The surface that the binder covers is made of an extended stretch at the target's N terminus and the helices that follow it, where nonpolar side chains lie among lysines and glutamates. The target is a DNA-binding helix-turn-helix protein from Bacillota, possibly a single domain of it, and the binder is a helical minibinder of 75 residues.

Target sequence: MAFVKANLDEEKAKLNDLISSNEEARKAYEEFQAKIALQQQLVQMRKAERMTQTDVAAAAGISQQAVSRIEKGAGATINSLIKYLTGIGYGIELKKI

Starting binder: SVERILLDLLEEVKGKEDAEELVERIIDLYEEIVNEYGVEIPEEIVESFVEAGEHEGLETYLTRIKVLAVVAKNQ

The predicted pose of the binder on its target:
Amino acid sequence: MAFVKANLDEEKAKLNDLISSNEEARKAYEEFQAKIALQQQLVQMRKAERMTQTDVAAAAGISQQAVSRIEKGAGATINSLIKYLTGIGYGIELKKI
Amino acid sequence: SVERILLDLLEEVKGKEDAEELVERIIDLYEEIVNEYGVEIPEEIVESFVEAGEHEGLETYLTRIKVLAVVAKNQ
Repeated sequence: MAFVKANLDEEKAKLNDLISSNEEARKAYEEFQAKIALQQQLVQMRKAERMTQTDVAAAAGISQQAVSRIEKGAGATINSLIKYLTGIGYGIELKKI
Repeated sequence: SVERILLDLLEEVKGKEDAEELVERIIDLYEEIVNEYGVEIPEEIVESFVEAGEHEGLETYLTRIKVLAVVAKNQ
């Protein structure tokens, strides 16, 4: 087929079928969603403090590229995440799910 | 190329805060799928979502592909 028409509802249904029928798929999806939620929360908190990525980099003692990677979840380490959070005045609280 | 399509889209939405953030997530998803899992994404599918303005649909599609790739890697 040379052309596939985009359809958000169809793709949602396919994703729901996959995660409903396969436990490993469900776990992978949940981990992905948790990562996205953390990324969104980091960006929200930075913006609430009226800081740019460059501002966070200076406060945390890491490069702006590292800040960007932490916010995207790529190449982040626990240590770098802690530096980010401390730099913007936040801590970590564990929550049972 | 898929990369070209996505970079053009990012430039198109630059300055539109919510749209820019969504497209950045799409690019990161695409790069992870290709670089970490070695899965090719059909250019025709990406073009279809972009031309239709279905950016959230593209993110959902790539999310499904990543989930499938994770499952396949664990086999």

All structures and effects described here come from computational prediction, not from measurement. Each mutant is built on the current lead, initially the starting binder, and compared with it.

## Mutant 1: two glutamates in helix 3

Predicted binding is unchanged by p.Glu44Asp/p.Glu51Met. Binder Glu44 only grazes target Met1, and the shorter aspartate has no steady partner. Position 51 makes no lasting contact as either residue, so there is little to gain or lose. The starting binder remains the current lead.

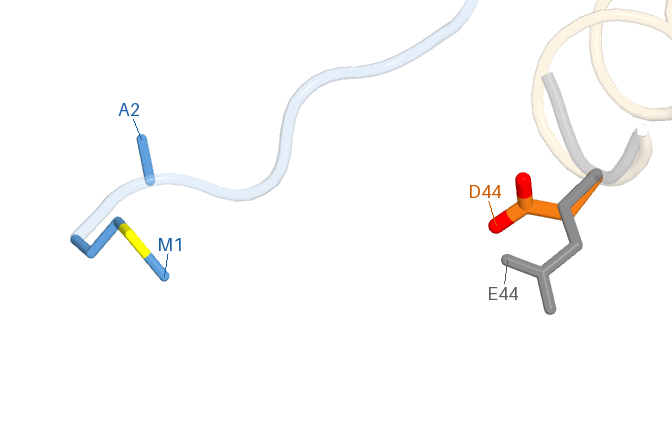
The p.Glu44Asp site near target Met1 and Ala2, with the old side chain gray, the new one orange and target residues blue. Each close-up shows one of several predicted models, with close polar atoms joined by dashes; the text counts only contacts that most of the models share.

## Mutant 2: helices 1 and 3

The mutant p.Arg4Lys/p.Ser48Ala leaves predicted affinity level and is set aside. Binder position 4 has no steady contact before or after. Ser48 hydrogen-bonds to the backbone of target Val4 and Ala6, whereas alanine, lacking the hydroxyl, simply rests against Val4. The salt bridge from binder Asp28 to target Lys72 also disappears, so these polar links seem dispensable here.

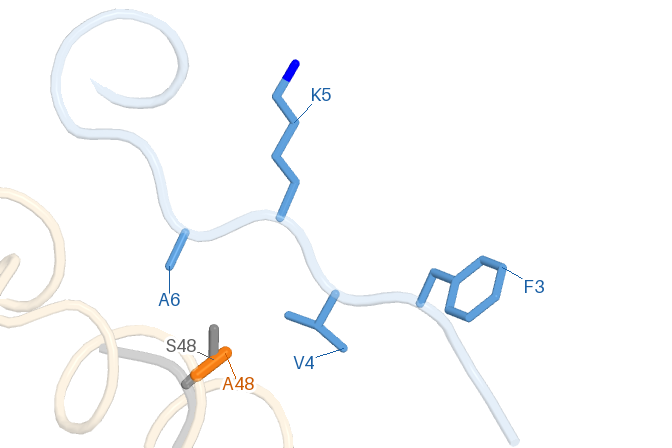
The p.Ser48Ala site beside target Phe3 to Ala6.

## Mutant 3: helix 2 and a loop

With p.Glu32Pro/p.Glu54Ile, predicted binding is again unchanged. Proline gives up a marginal contact with target Lys35. In the loop before helix 4, Ile54 packs against target Ala6, where glutamate had brushed Leu8, and binder Glu56 gains a salt bridge to target Lys12. These gains do not displace the current lead.

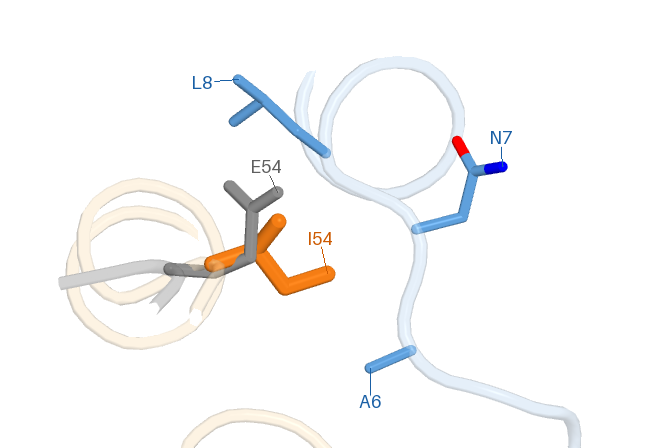
The p.Glu54Ile site with target Ala6, Asn7 and Leu8.

## Mutant 4: helices 2 and 4

Predicted affinity falls steeply for p.Leu29Tyr/p.Glu32Phe/p.Val70Ala. In the current lead, Leu29 lies against target Phe32, Glu32 skims Lys35 and Val70 covers Ala28. The mutant cannot be placed reliably on the target. Two new rings may crowd helix 2 while alanine leaves a gap on helix 4, but their effects cannot be separated.

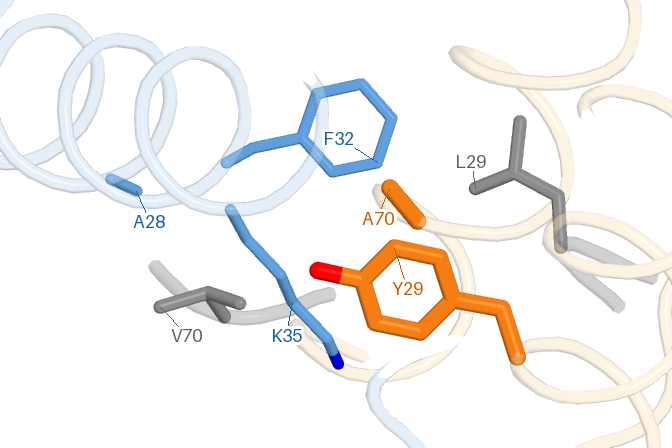
The p.Leu29Tyr and p.Val70Ala mutations laid onto the earlier pose, with target Ala28, Phe32 and Lys35.

## Mutant 5: helices 2, 3 and 4

Predicted binding is improved by p.Arg25Leu/p.Ile45Thr/p.Lys66Tyr, which becomes the current lead. Arg25 and Lys66 had only fleeting contacts, the first with target Ile36 and Gln40, the second with Phe32. Now Leu25 packs against Ile36 and Tyr66 against Phe32, matching nonpolar surface with nonpolar surface. Thr45 keeps isoleucine's contact with target Val4 and adds a hydrogen bond to its backbone.

Binder Phe49 and Tyr61 also close onto Val4, and Thr63 reaches target Leu15. No single mutation can take the credit.

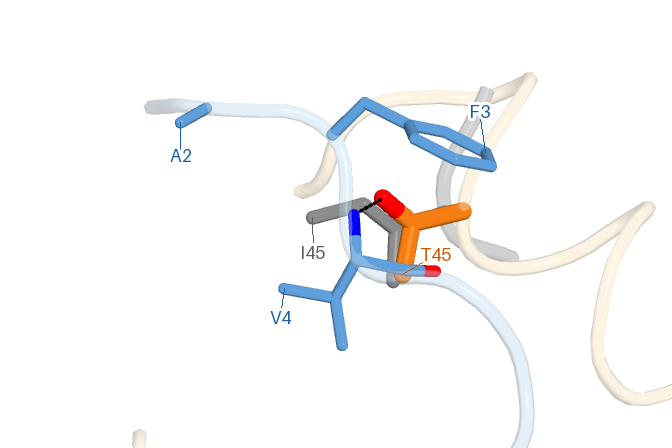
The p.Ile45Thr site with target Ala2, Phe3 and Val4.

## Mutant 6: three positions along helix 4

The mutant p.Thr63Ile/p.Tyr66Phe/p.Leu68Val is predicted to bind much worse. Ile63 keeps target Tyr29 and Phe32 but loses Leu15, and the shorter Val68 scarcely reaches Leu18, which leucine had covered. Phe66 still meets Phe32. The binder shifts, and its Glu44 and Thr45 release target Phe3 and Val4. Conservative changes in this helix can apparently unseat distant contacts.

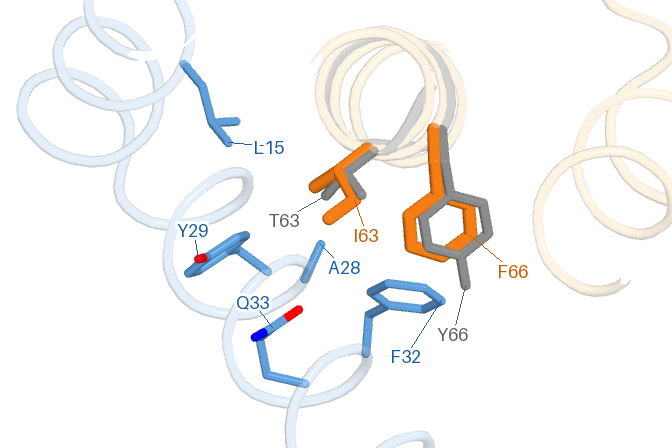
The p.Thr63Ile and p.Tyr66Phe sites with target Leu15, Tyr29 and Phe32.

## Mutant 7: helices 3 and 4

For p.Glu44Ile/p.Arg64Glu/p.Val70Ile, predicted affinity decreases sharply, and no dependable complex emerges. In the current lead, Glu44 touches target Phe3 and Val70 touches Ala28. Arg64 forms a salt bridge with target Glu11 and lies along Lys14 and Leu15, despite sharing the lysine's charge. Glutamate would turn attraction to Glu11 into repulsion, a plausible but unisolated cause.

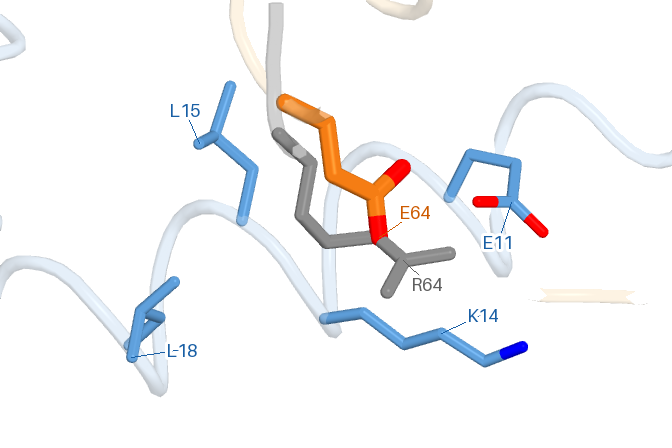
The p.Arg64Glu site with target Glu11, Lys14, Leu15 and Leu18.

## Mutant 8: positions 25, 49 and 64

Predicted binding is greatly reduced by p.Leu25Ile/p.Phe49Lys/p.Arg64Asp, and the binder's placement is uncertain. The mutations alter the leucine on target Ile36, remove the ring that spans Val4, Ala6 and Glu11, and put an acid in place of Glu11's salt-bridge partner. Lysine is probably a poor substitute for a broad ring, and aspartate lacks both arginine's reach and its positive charge.

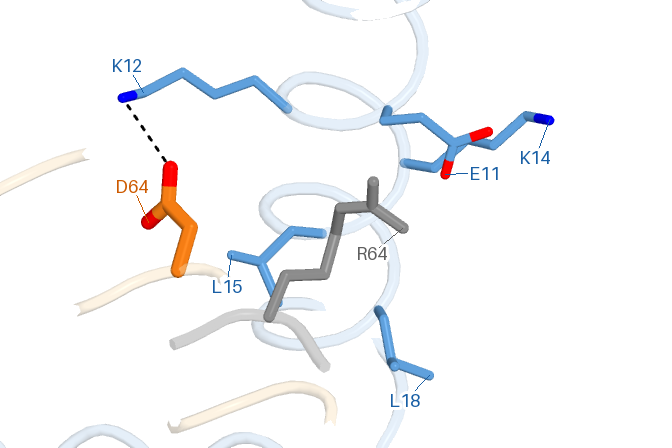
The p.Arg64Asp site with target Glu11, Lys14 and Leu15.

## Mutant 9: a loop and helix 4

Predicted affinity falls with p.Glu54Tyr/p.Ile65Met. Tyr54 rests on target Ala6, as glutamate does in the current lead, so the ring finds no new partner. Ile65 packs against target Met1, but the more flexible methionine does not hold it. That lost contact may contribute, although the tyrosine cannot be cleared.

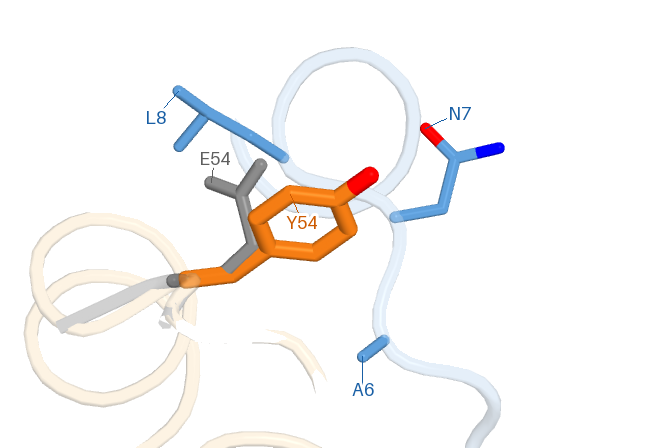
The p.Glu54Tyr site with target Ala6, Asn7 and Leu8.

## Mutant 10: two hydroxyl side chains

The mutant p.Ser48Glu/p.Thr63Ile is predicted to bind worse. Ser48 touches target Phe3 and hydrogen-bonds to the Ala6 backbone, while the larger glutamate does neither. Ile63 again loses target Leu15, and again the binder shifts, breaking the contacts of its Leu25 and Glu44 and the Thr45 hydrogen bond. The recurrence suggests that threonine fits position 63 better than the bulkier isoleucine.

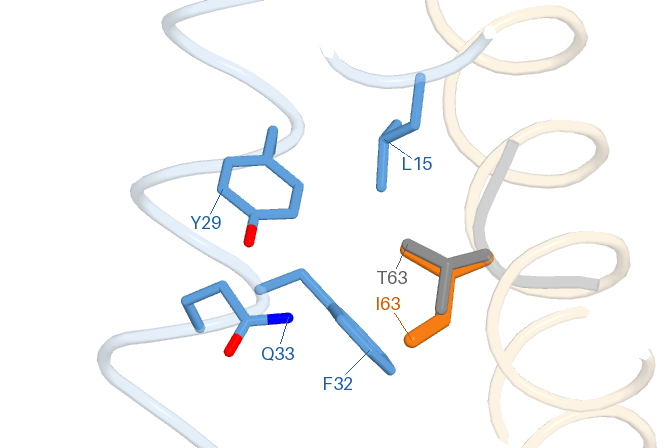
The p.Thr63Ile site with target Leu15, Tyr29 and Phe32.

## Mutant 11: a loop and helix 3

Predicted affinity holds steady with p.Glu40Asp/p.Glu44Asn, and the current lead stays. Either acid at loop position 40 only grazes target Met1. Asn44 lies against target Phe3 as glutamate did, suggesting that this contact needs no charge. Binder Val67 additionally reaches target Ala28, without evident benefit.

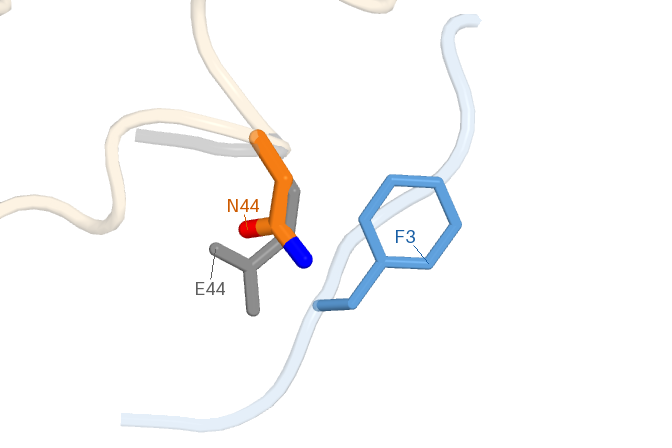
The p.Glu44Asn site with target Phe3.

## Mutant 12: two rings and an arginine

A large fall in predicted affinity follows p.Phe49Trp/p.Tyr61Lys/p.Arg64Asn, and no convincing binding geometry is found. All three original residues contact target Glu11, and both rings also cover Val4. Tryptophan may be too large, lysine removes a ring, and asparagine cannot form a salt bridge. Any of these could disrupt the cluster.

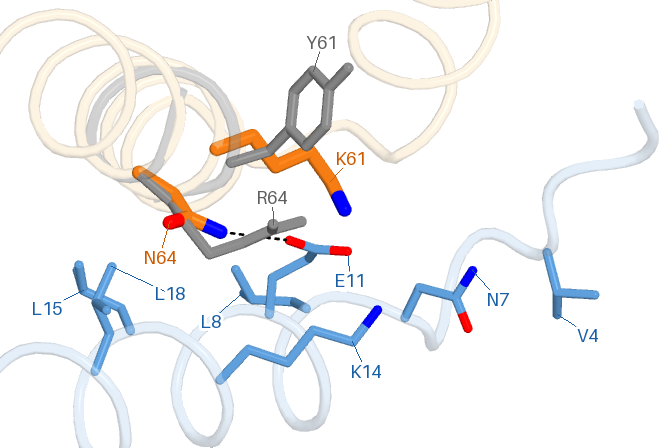
The p.Arg64Asn and p.Tyr61Lys sites with target Val4, Glu11, Lys14 and Leu15.

## Mutant 13: two positions in helix 4

With p.Gly57Leu/p.Arg64His, predicted binding is strongly reduced. Leu57 packs against target Asn7, Leu8 and Glu11, where glycine barely reached the last two. His64 keeps Lys14 and Leu15 but loses the salt bridge to Glu11. Binder Glu54 gains target Val4, while Glu44 and Thr45 let go of the N-terminal stretch. The added packing does not compensate, and leucine may even wedge the partners apart.

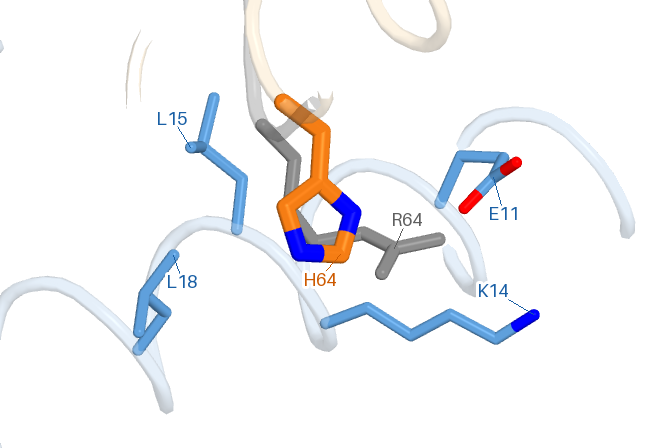
The p.Arg64His site with target Glu11, Lys14, Leu15 and Leu18.

## Mutant 14: three hydroxyl side chains

Predicted binding is unchanged by p.Thr45Val/p.Ser48Ala/p.Thr60Ile, which is not retained. Val45 and Ala48 both touch target Val4, but the backbone hydrogen bonds of threonine and serine are gone. On helix 4, Ile60 keeps threonine's partners, target Glu11, Lys12 and Leu15. Binder Glu44 loses Phe3, and Phe49 and Tyr61 lose Val4. The contacts do not explain why these losses cost so little.

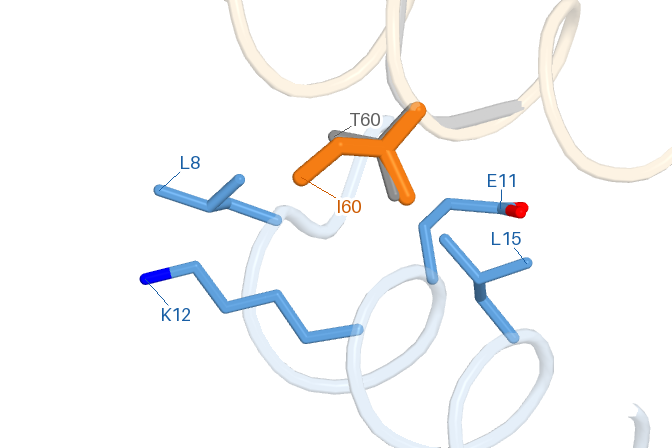
The p.Thr60Ile site with target Leu8, Glu11, Lys12 and Leu15.

## Mutant 15: positions 49 and 68

Predicted affinity decreases for p.Phe49Glu/p.Leu68Phe. Glu49 trades the ring's packing for a backbone hydrogen bond with target Asn7 and sits near the like-charged Glu10. Phe68, though larger than leucine, hardly meets target Leu18. The binder moves, its Glu54 reaching Val4 as Glu44 and Thr45 detach. Both sites seem to depend on a nonpolar side chain of suitable shape.

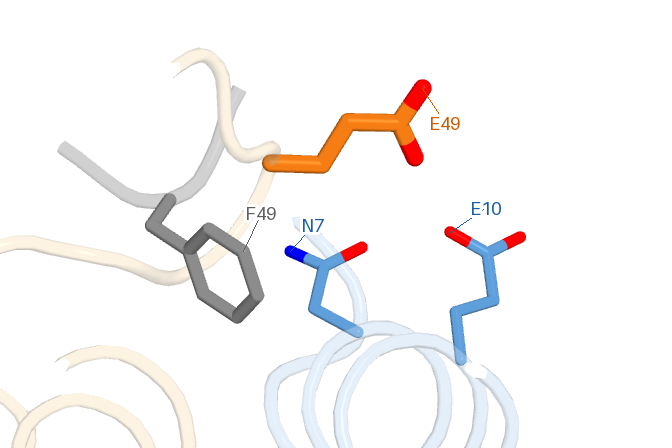
The p.Phe49Glu site with target Asn7 and Glu10, the old binder laid onto the new pose.

## Mutant 16: helix 3 and the end of helix 4

The mutant p.Glu44Met/p.Phe49Gln/p.Val71Tyr is predicted to bind far worse. Met44 loses target Phe3, and Gln49 touches Lys5 in place of Val4, Ala6 and Glu11. Tyr71 keeps target Glu24 and exchanges Ala25 for Asn22, with which it hydrogen-bonds. Binder Leu25 and Thr45 also lose their partners. The new polar contact seems a poor return for so much lost packing.

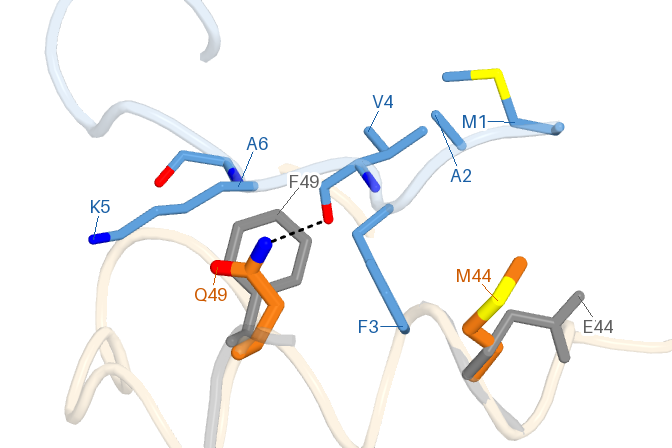
The p.Phe49Gln and p.Glu44Met sites with target Met1 to Ala6, the old binder laid onto the new pose.

## Mutant 17: positions 28 and 45

Predicted affinity is essentially the same with p.Asp28Asn/p.Thr45Ile, so the current lead stands. Asn28, on helix 2, still touches target Lys72 but cannot form a salt bridge. Ile45 has no steady contact, binder Ser48 loses its hydrogen bond and Tyr61 leaves target Val4. Restoring isoleucine at so little cost suggests that Thr45 is not the main source of mutant 5's gain.

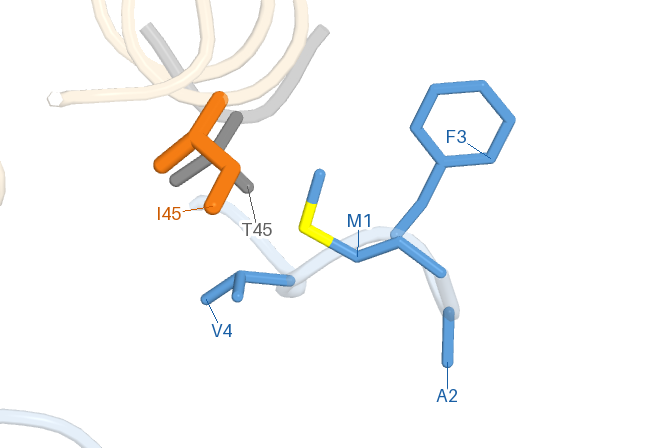
The p.Thr45Ile site with target Met1 to Val4.

## Mutant 18: a loop and the start of helix 4

Predicted affinity rises with p.Glu54Asp/p.Glu59Phe, which becomes the current lead. Glu54 lay against target Ala6, whereas the shorter aspartate hydrogen-bonds to the backbone of Leu8. Glu59 only skimmed target Phe32, and phenylalanine now packs against it, alongside binder Leu29, Thr63 and Tyr66. Both the backbone link and the aromatic pairing are plausible contributors.

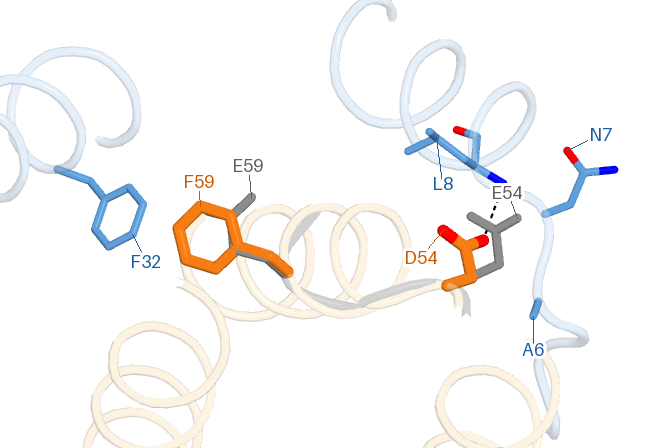
The p.Glu54Asp and p.Glu59Phe sites with target Ala6, Asn7, Leu8 and Phe32.

## What the target wants from a binder

The best design combines mutants 5 and 18, carrying p.Arg25Leu/p.Ile45Thr/p.Glu54Asp/p.Glu59Phe/p.Lys66Tyr. Its interface is modelled with confidence, and it is predicted to bind far better than the starting binder.

Final binder: SVERILLDLLEEVKGKEDAEELVELIIDLYEEIVNEYGVEIPEETVESFVEAGDHEGLFTYLTRIYVLAVVAKNQ

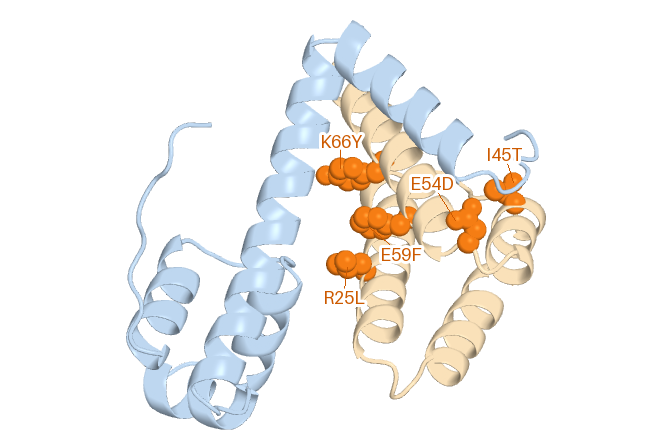
The final complex, with the target pale blue, the binder pale orange and the side chains that differ from the start as orange spheres.

The predictions favor nonpolar cover for target Phe32 and Ile36. Both gains include replacing a charged residue at the edge of Phe32 with a ring, at binder position 66 or 59, supported by leucines at 25 and 29. Along helix 4, they favor Thr63 against target Leu15, Tyr29 and Phe32, Leu68 against Leu18, and compact valines at 67, 70 and 71.

Around target Glu11, the preferred arrangement is binder Arg64, long and positive, with the rings of Phe49 and Tyr61, which also cover target Val4. Every mutant replacing Arg64 or Phe49 is predicted to bind worse, although each carries other mutations. Small side chains suit position 48, and aspartate at 54 can reach the target's backbone. The hydroxyls at 45, 48 and 60 and the charges at 28 and 44 appear optional.

The predictions argue against acidic or shorter residues at 64, polar residues at 49, isoleucine at 63 and resizing Leu68. They also discourage added bulk, as at 57, that makes new contacts while the hold on the target's N-terminal stretch is lost.